# A helical minibinder against a bacterial GntR family regulator

The starting design is a 63-residue minibinder that lays its second and third helices against a bacterial GntR family transcriptional regulator.

Target sequence: MSWEIKGDRPVYAQLVEIIGQKIIKNEFPPDSKLPSVRDLAAMAEVNPNTMQKALVELETEGLISSVRTTGKYVTNDVDLIENYKRKLAVKELGAFVRKMKDLGFQVEEIKQLVDKEINDGNSFRN

Starting binder: PPAWYKHYLEFLEFKKKEHTKEEAKKFLMDTLDALDEIGDNSPEYEAFFDEMTDYFDDVLNSQ

Structure prediction before any mutation:
């Protein structure tokens, strides 16, 4: 899966999100060794300096840790990974709700649109 | 001297003083930003990058 970087936000912040999502999706499993900073930078087609900034943020969040002379590892704390997943979901919901309010939707309209979208997406099951 | 060399000297001075994890993170992030604008890829620069990141990996992982 390629790394999609958009030009409207800082690159390292997008890398934090992309790598965090890979951890949530088990593409980088708990307790597994990450590729080196230079290998990750090559995979994402970014400067190693930028990738290092992203790894520092992930380490601050506790999703990864460094083992001297060995490399960087995904946490084995599955509760922490679950908490990070929840934080990401809340962030996405907040951005969605703000955008809908900016478009002029009322809270009840937003709820109805979400409910309708979920039900329309289930049409394949019928 | 190469444009990155002043940042190496600043790093050496930073290591000599006491600092919090917050100060260390800020220093590293600011330095990485400055080095990104320089864009050097020489073996000497890469040695500096490795030395700096190894140091801060230890500092930021310790309690």
């Amino acid at each position: 899966m390629s790394w999609e970087i958009k030009g409207d936000r800082p690159v390292y912040a997008q890398l934090v999100e992309i790598i965090g999502q890979k951890i949530i999706k088990n593409e980088f499993p708990p307790d597994s060794k990450l590729p080196s900073v230079r290998d990750l930078a090559a995979m994402a087609e970014v400067n190693p300096n930028t990738m290092q900034k992203a790894l520092v943020e992930l380490e601050t969040e506790g999703l990864i840790s460094s083992v001297r002379t060995t490399g960087k590892y995904v946490t084995n704390d599955v509760d922490l990974i679950e908490n990070y997943k929840r934080k990401l979901a809340v962030k996405e919901l907040g951005a969605f709700v703000r955008k809908m309010k900016d478009l002029g939707f009322q809270v009840e309209e937003i709820k109805q649109l979400v409910d309708k979208e979920i039900n329309d997406g289930n049409s394949f099951r019928n | 001297p190469p444009a990155w060399y002043k940042h190496y000297l600043e790093f050496l001075e930073f290591k000599k003083k006491e600092h919090t994890k917050e100060e260390a993170k800020k220093f590293l992030m600011d330095t990485l930003d400055a080095l990104d604008e320089i864009g050097d890829n020489s073996p000497e620069y890469e040695a500096f990058f490795d030395e700096m990141t190894d140091y801060f990996d230890d500092v930021l992982n310790s309690q």

The binder's M29, L32 and F49 pack against a mostly helical surface, centered on target P48, N49, Q52, K53 and V56. Around them, binder K25, D33, D50 and D57 form salt bridges with target E57, K53, R38 and K72, respectively.

All structures and effects described here are computed predictions of the interface, not measurements. Changes always refer to the binder, and each mutant is built on and compared with the reference, the best design so far.

## The central packing patch

What does D36N/F49R do, given that D36 in helix 2 hydrogen-bonds to target N47, and F49 in helix 3 packs against target P48, N49 and Q52?

Prediction: The pair is computed to be strongly unfavorable, and no reliable binding mode emerges. Arginine may be a poor substitute for a packed ring, especially near the target's positive R38, though the two changes are not separated here.

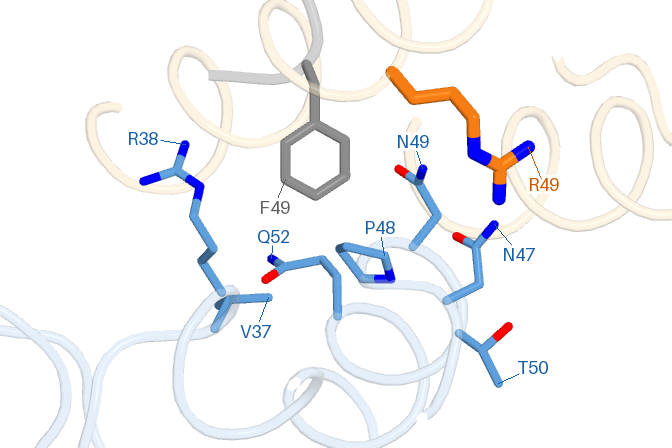
F49R near target R38, P48, N49 and Q52, with the old side chain gray, the new one orange and target residues blue. Each close-up shows one of several predicted models, with close polar atoms joined by dashes; the text counts only contacts that most of the models share.

How does L32I/L35I fare in helix 2, where L32 rests on target N49, Q52 and K53, and L35 only grazes N49?

Prediction: Although both positions stay hydrophobic, the result is strongly unfavorable, with no dependable placement. Isoleucine branches close to the backbone, which may spoil the fit or the helix.

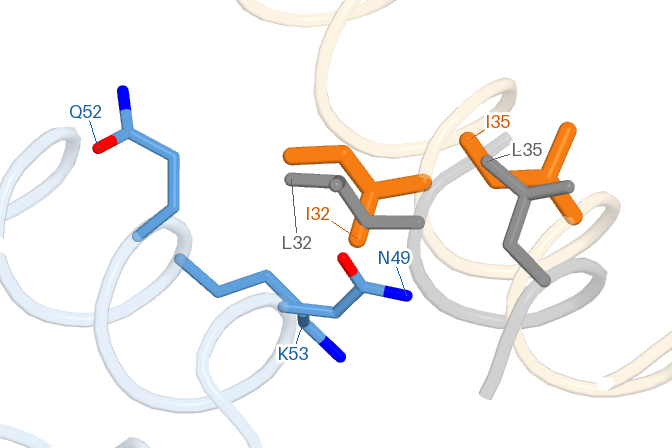
L32I/L35I beside target N49, Q52 and K53.

What about L32S/N61H, which replaces the same leucine and a tail asparagine that hydrogen-bonds to target E59 and S66?

Prediction: This is computed to be highly unfavorable, leaving the binder's position uncertain. Serine probably cannot fill the leucine's space, and histidine may add its own cost.

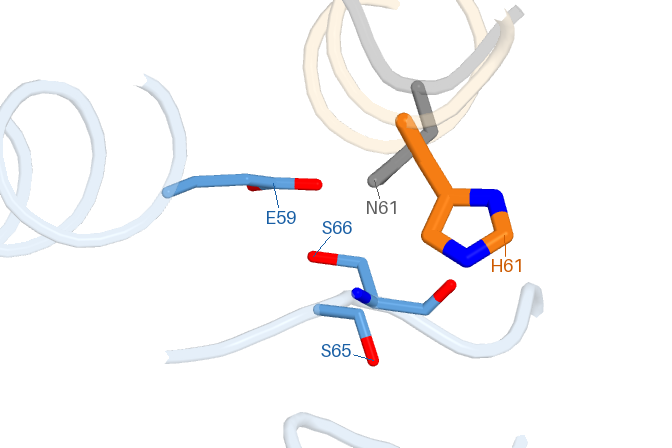
N61H near target E59, S65 and S66.

What follows from L35V/T53V, with L35 at the fringe of target N49 and the binder's T53 lying against target Q52?

Prediction: The effect is about neutral, and the reference stands. Both valines keep the earlier contacts. Valine resembles threonine in shape, so the hydroxyl at binder position 53 seems dispensable.

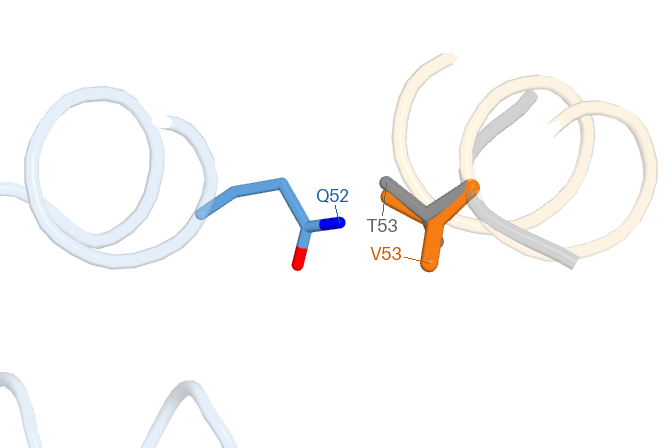
T53V next to target Q52.

## The polar rim and its neighbors

What happens with E46D/N61K, when E46 in helix 3 hardly meets target R38 and N61 hydrogen-bonds to target E59 and S66?

Prediction: The mutant is computed to be favorable and becomes the reference. D46 forms a salt bridge with R38. K61 gives up the asparagine's hydrogen bonds, but the binder's S62 now packs against E59 and bonds to it through the backbone. Either the new charge pair or the rearranged tail could explain the gain.

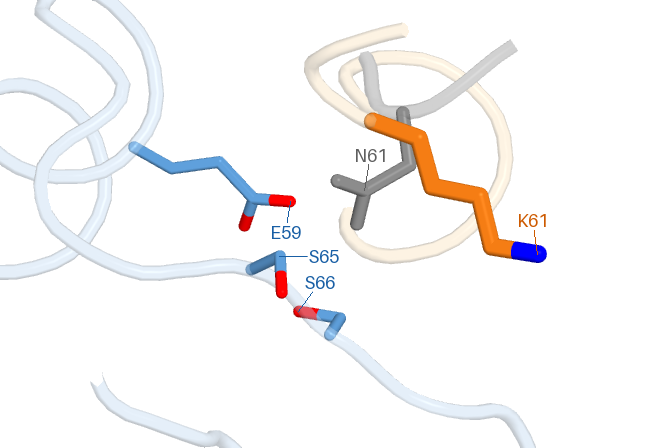
N61K alongside target E59, S65 and S66.

How does L32F/D36N affect helix 2, where L32 sits against target N49, Q52 and K53, and D36 bonds to target N47?

Prediction: A strongly unfavorable result is computed, without a trustworthy pose. The ring may be too bulky for the leucine's site, although this mutant alone cannot assign the blame.

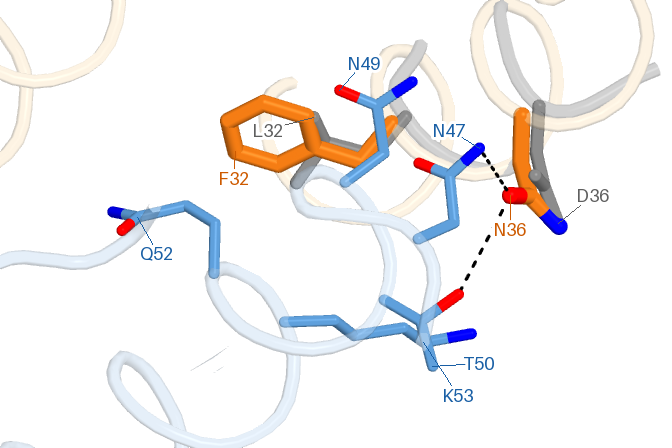
L32F/D36N facing target N47, N49, Q52 and K53.

What comes of D46F/F49L? D46 pairs with target R38, while F49 now covers target V37, R38, P48, N49 and Q52.

Prediction: The combination is highly unfavorable, and the model cannot settle on a complex. Removing a charge partner for R38 and shrinking the side chain beside it plausibly undermine the same patch.

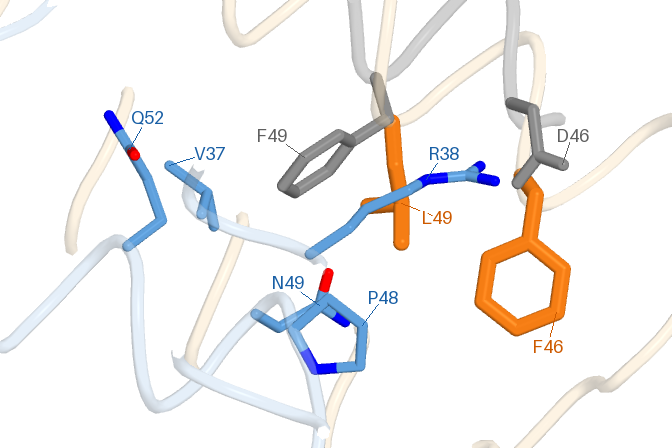
D46F/F49L near target V37, R38, P48, N49 and Q52.

What is the effect of D33S/D36K, replacing the salt bridge to target K53 and the hydrogen bond to target N47?

Prediction: It is computed to make little difference and is not kept. S33 hydrogen-bonds to K53 and K36 leans on N47, while binder S62 loses its backbone bond to target E59. These two positions seem able to trade one kind of contact for another.

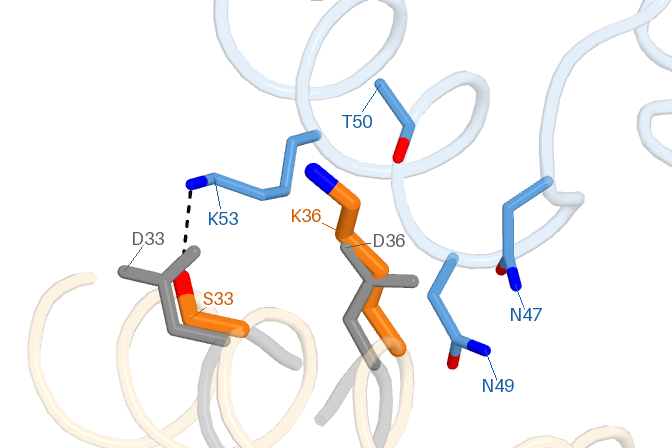
D33S/D36K beside target N47, N49 and K53.

And K61I alone, at a tail lysine that only brushes target E59 and S66?

Prediction: This change is strongly unfavorable. I61 packs against target E59, S65 and S66, but binder S62 loses its hold on E59, and binder D36 shifts from target N47 to N49 and K53. The added packing appears to disturb the wider interface, and it removes a positive charge near E59.

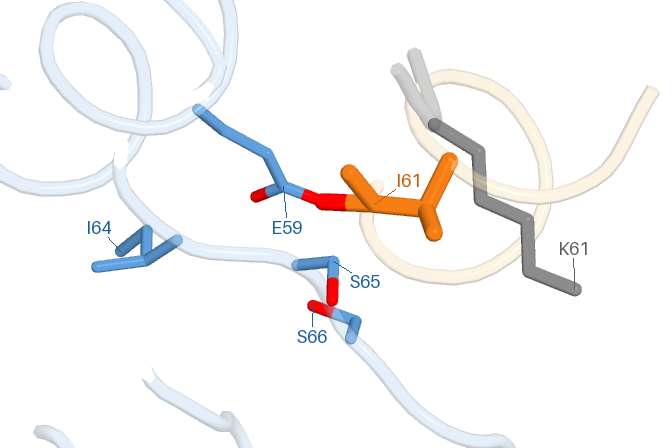
K61I among target E59, I64, S65 and S66.

What does D36N do by itself, where the aspartate hydrogen-bonds to target N47?

Prediction: It is computed to be favorable and joins the reference. N36 keeps the bond without the charge, and binder D57 no longer sits close to the like-charged target E59, which may ease repulsion. The earlier losses involving D36N therefore point toward L32F and, less directly, F49R.

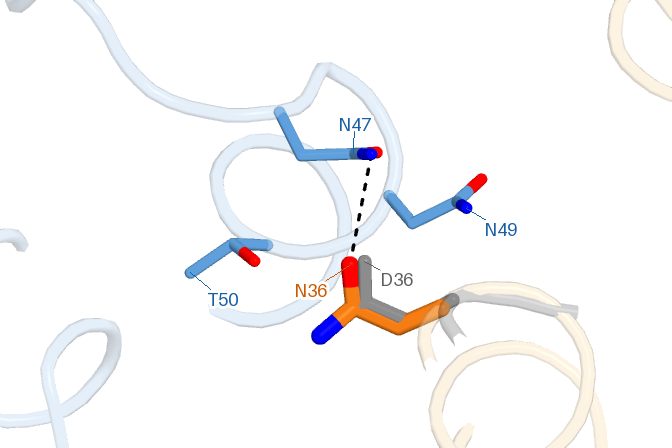
D36N near target N47, N49 and T50.

## Along helices 2 and 3

How does K25Y/D46W fare? K25 in helix 2 touches target V56, pairs with E57 and hydrogen-bonds to T60, while D46 pairs with target R38.

Prediction: The outcome is strongly unfavorable. Y25 packs on V56 and E57 and hydrogen-bonds to E57, and W46 lies against R38 and P48. However, both salt bridges vanish, binder F49 loses contact with R38, and binder D57 again approaches target E59. Aromatic packing apparently does not repay the lost charge pairs.

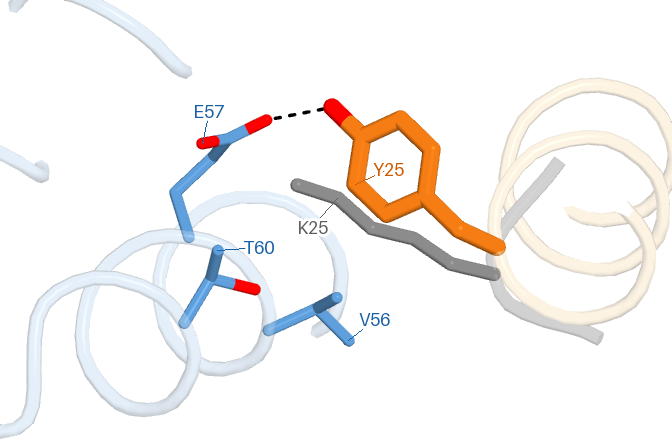
K25Y beside target V56, E57 and T60.

What about L32R/D50N, which alters the leucine against target N49, Q52 and K53 and a helix 3 salt bridge to target R38?

Prediction: Computed to be highly unfavorable, this mutant has no reliable docking position. Arginine would bring positive charge beside K53, while asparagine would leave R38 with one less acidic partner.

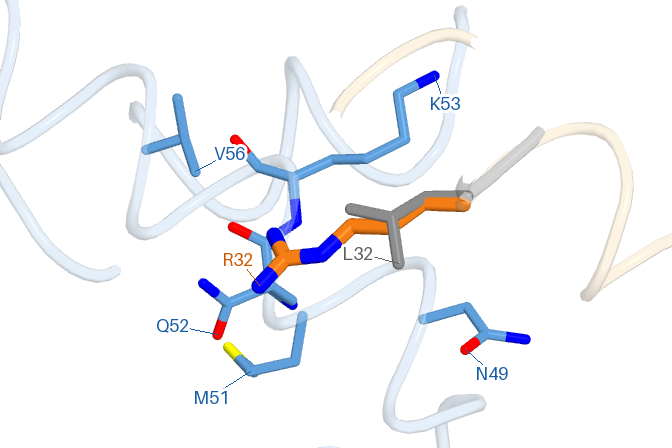
L32R, laid onto the reference pose, near target N49, Q52, K53 and V56.

What does L60Q bring at the end of helix 3, where leucine lightly touches target V56 and E59?

Prediction: The change is unfavorable. Q60 packs against E59, but binder S62 loses its backbone bond there and binder D57 moves near that same acidic residue. The leucine may help position the helix end despite its slight contact.

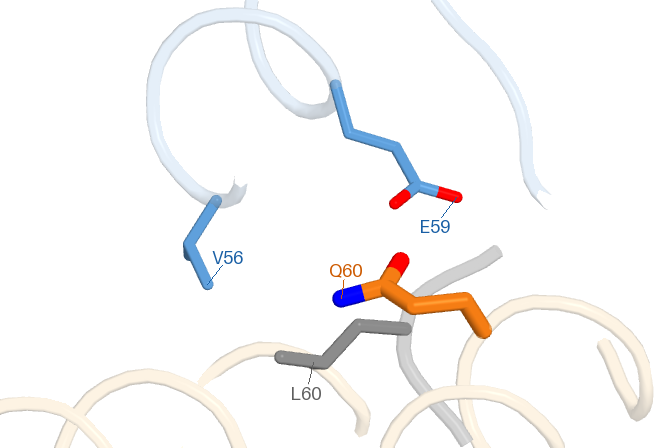
L60Q next to target V56 and E59.

What happens with E10R/F49W? E10 in helix 1 has no lasting target contact, and F49 spans target V37, R38, P48, N49 and Q52.

Prediction: The pair is computed to be favorable, making it the new reference. W49 keeps the packing on V37, R38, P48 and Q52 and hydrogen-bonds to target N49, while R10 stays clear of the target. The larger ring with its NH donor is the likelier cause, though it is not tested alone.

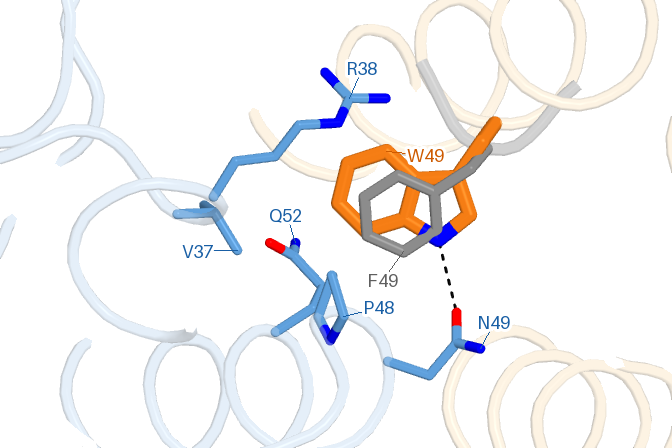
F49W against target V37, R38, P48, N49 and Q52.

## The strand contacts and the central patch

How does L35W/D57E turn out? L35 skims target N49, whereas D57 in helix 3 hydrogen-bonds to target Q52, packs on S66 and pairs with K72, the latter two on strands.

Prediction: It is strongly unfavorable, and no convincing complex is modelled. Tryptophan may crowd the interface, or the longer glutamate may overshoot the aspartate's partners.

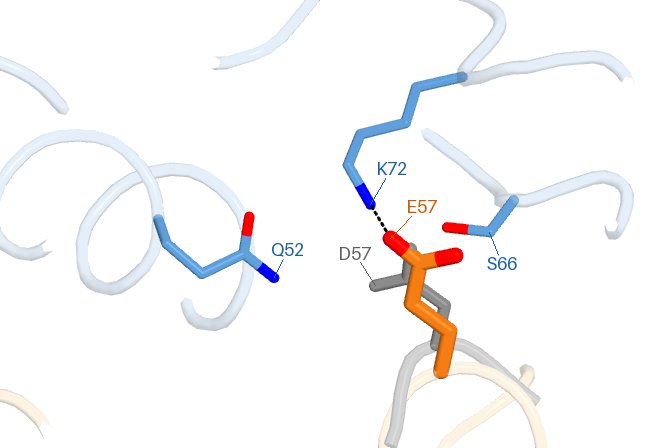
D57E near target Q52, S66 and K72.

What of W49F/D57N, replacing the ring that bonds to target N49 and the acid that meets target Q52, S66 and K72?

Prediction: The computed effect is unfavorable. F49 still covers the patch but makes no hydrogen bond. N57 hydrogen-bonds to Q52 and K72, without the salt bridge or S66 packing. Either loss could account for the decline.

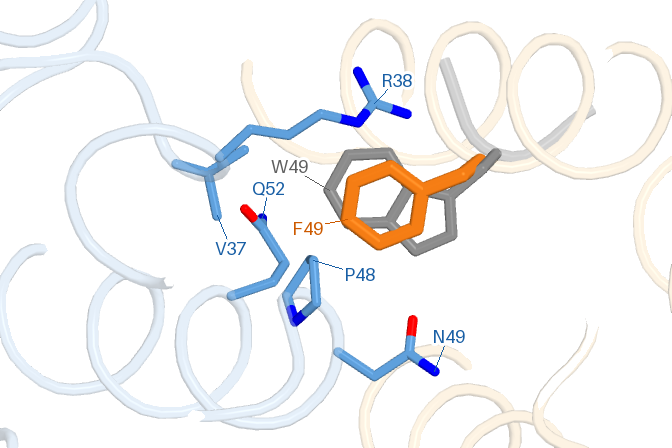
W49F beside target V37, R38, P48, N49 and Q52.

What does M29K do in helix 2, where methionine lies across target K53, V56 and E57?

Prediction: This single change is computed to be highly unfavorable, with no well-defined pose. Although E57 offers an opposite charge, the site probably needs a nonpolar side chain against V56 and the hydrocarbon stems of its neighbors.

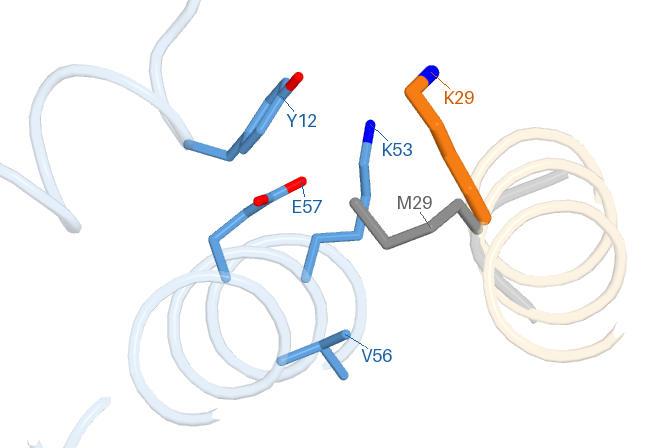
M29K, laid onto the reference pose, near target Y12, K53, V56 and E57.

How does D57E/K61H compare, with D57 engaging target Q52, S66 and K72, and K61 grazing target E59, S66 and R68?

Prediction: It proves strongly unfavorable. The binder's E57 keeps the K72 salt bridge but loses Q52 and S66. H61 packs against and hydrogen-bonds to E59, and binder D58 pairs with R68, yet these gains do not compensate. Aspartate's shorter reach may matter, though histidine could share the blame.

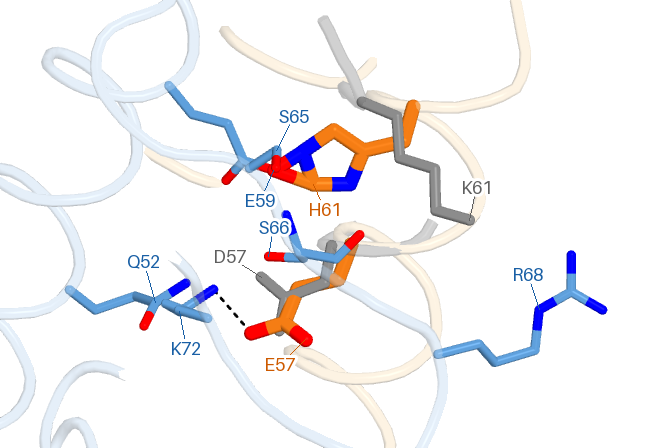
D57E/K61H among target Q52, E59, S66, R68 and K72.

What results from W49D/D50E, where W49 covers the patch around target P48 and D50 pairs with target R38?

Prediction: The mutant is computed to be strongly unfavorable and cannot be placed with confidence. Acids might seem suited to R38, but aspartate likely leaves the ring's broad packing surface uncovered. The share due to D50E is unknown.

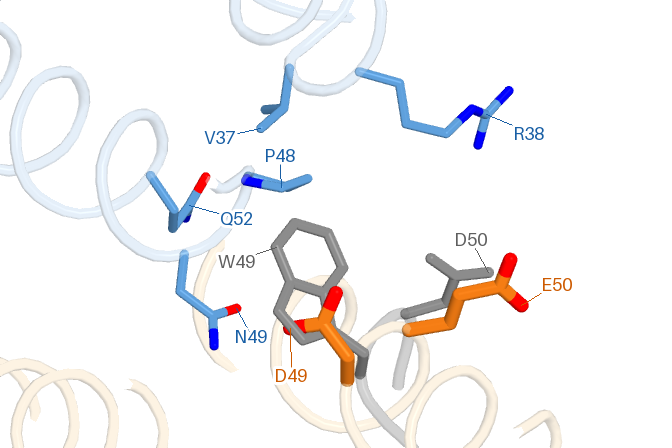
W49D/D50E near target V37, R38, P48, N49 and Q52.

## What the target wants from a binder

The best design overall carries E10R/D36N/E46D/F49W/N61K. It is computed to be far more favorable than the start, with a confidently modelled interface.

Final binder: PPAWYKHYLRFLEFKKKEHTKEEAKKFLMDTLDALNEIGDNSPEYDAFWDEMTDYFDDVLKSQ

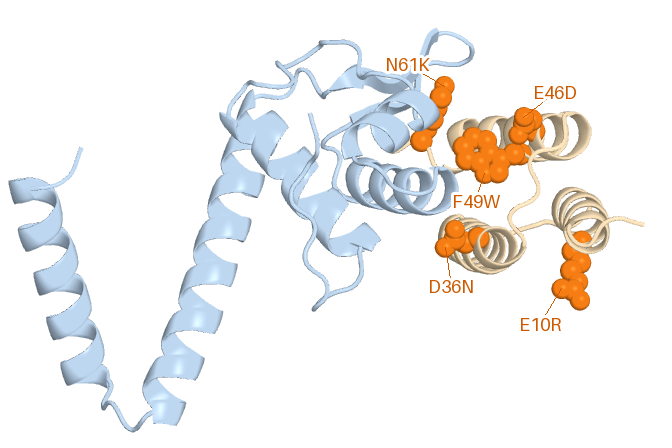
The whole final complex, with the target pale blue, the binder pale orange and side chains that differ from the start as orange spheres.

The predictions favor three packing anchors on the binder: methionine at 29 against target V56, leucine at 32 against target N49, Q52 and K53, and an aromatic ring at 49 over target P48, preferably tryptophan with its bond to N49. Every mutant that replaces L32, or puts a charge at any of these anchors, loses a reliable pose, though most carry another change too.

Around the anchors, the predictions favor matched polar partners: binder K25 for target E57, aspartates at 46 and 50 near target R38, and aspartate at 57 reaching target Q52, S66 and K72. Neutral N36 suits target N47, and binder Y45 still hydrogen-bonds to target N49. Binder positions 33 and 53 appear more tolerant.

Near the tail, the predictions favor keeping L60 and K61. They argue against isoleucine at 61, aromatic rings in place of the rim's salt bridges, and acidic side chains crowding target E59. An added contact is not expected to help when it displaces better ones.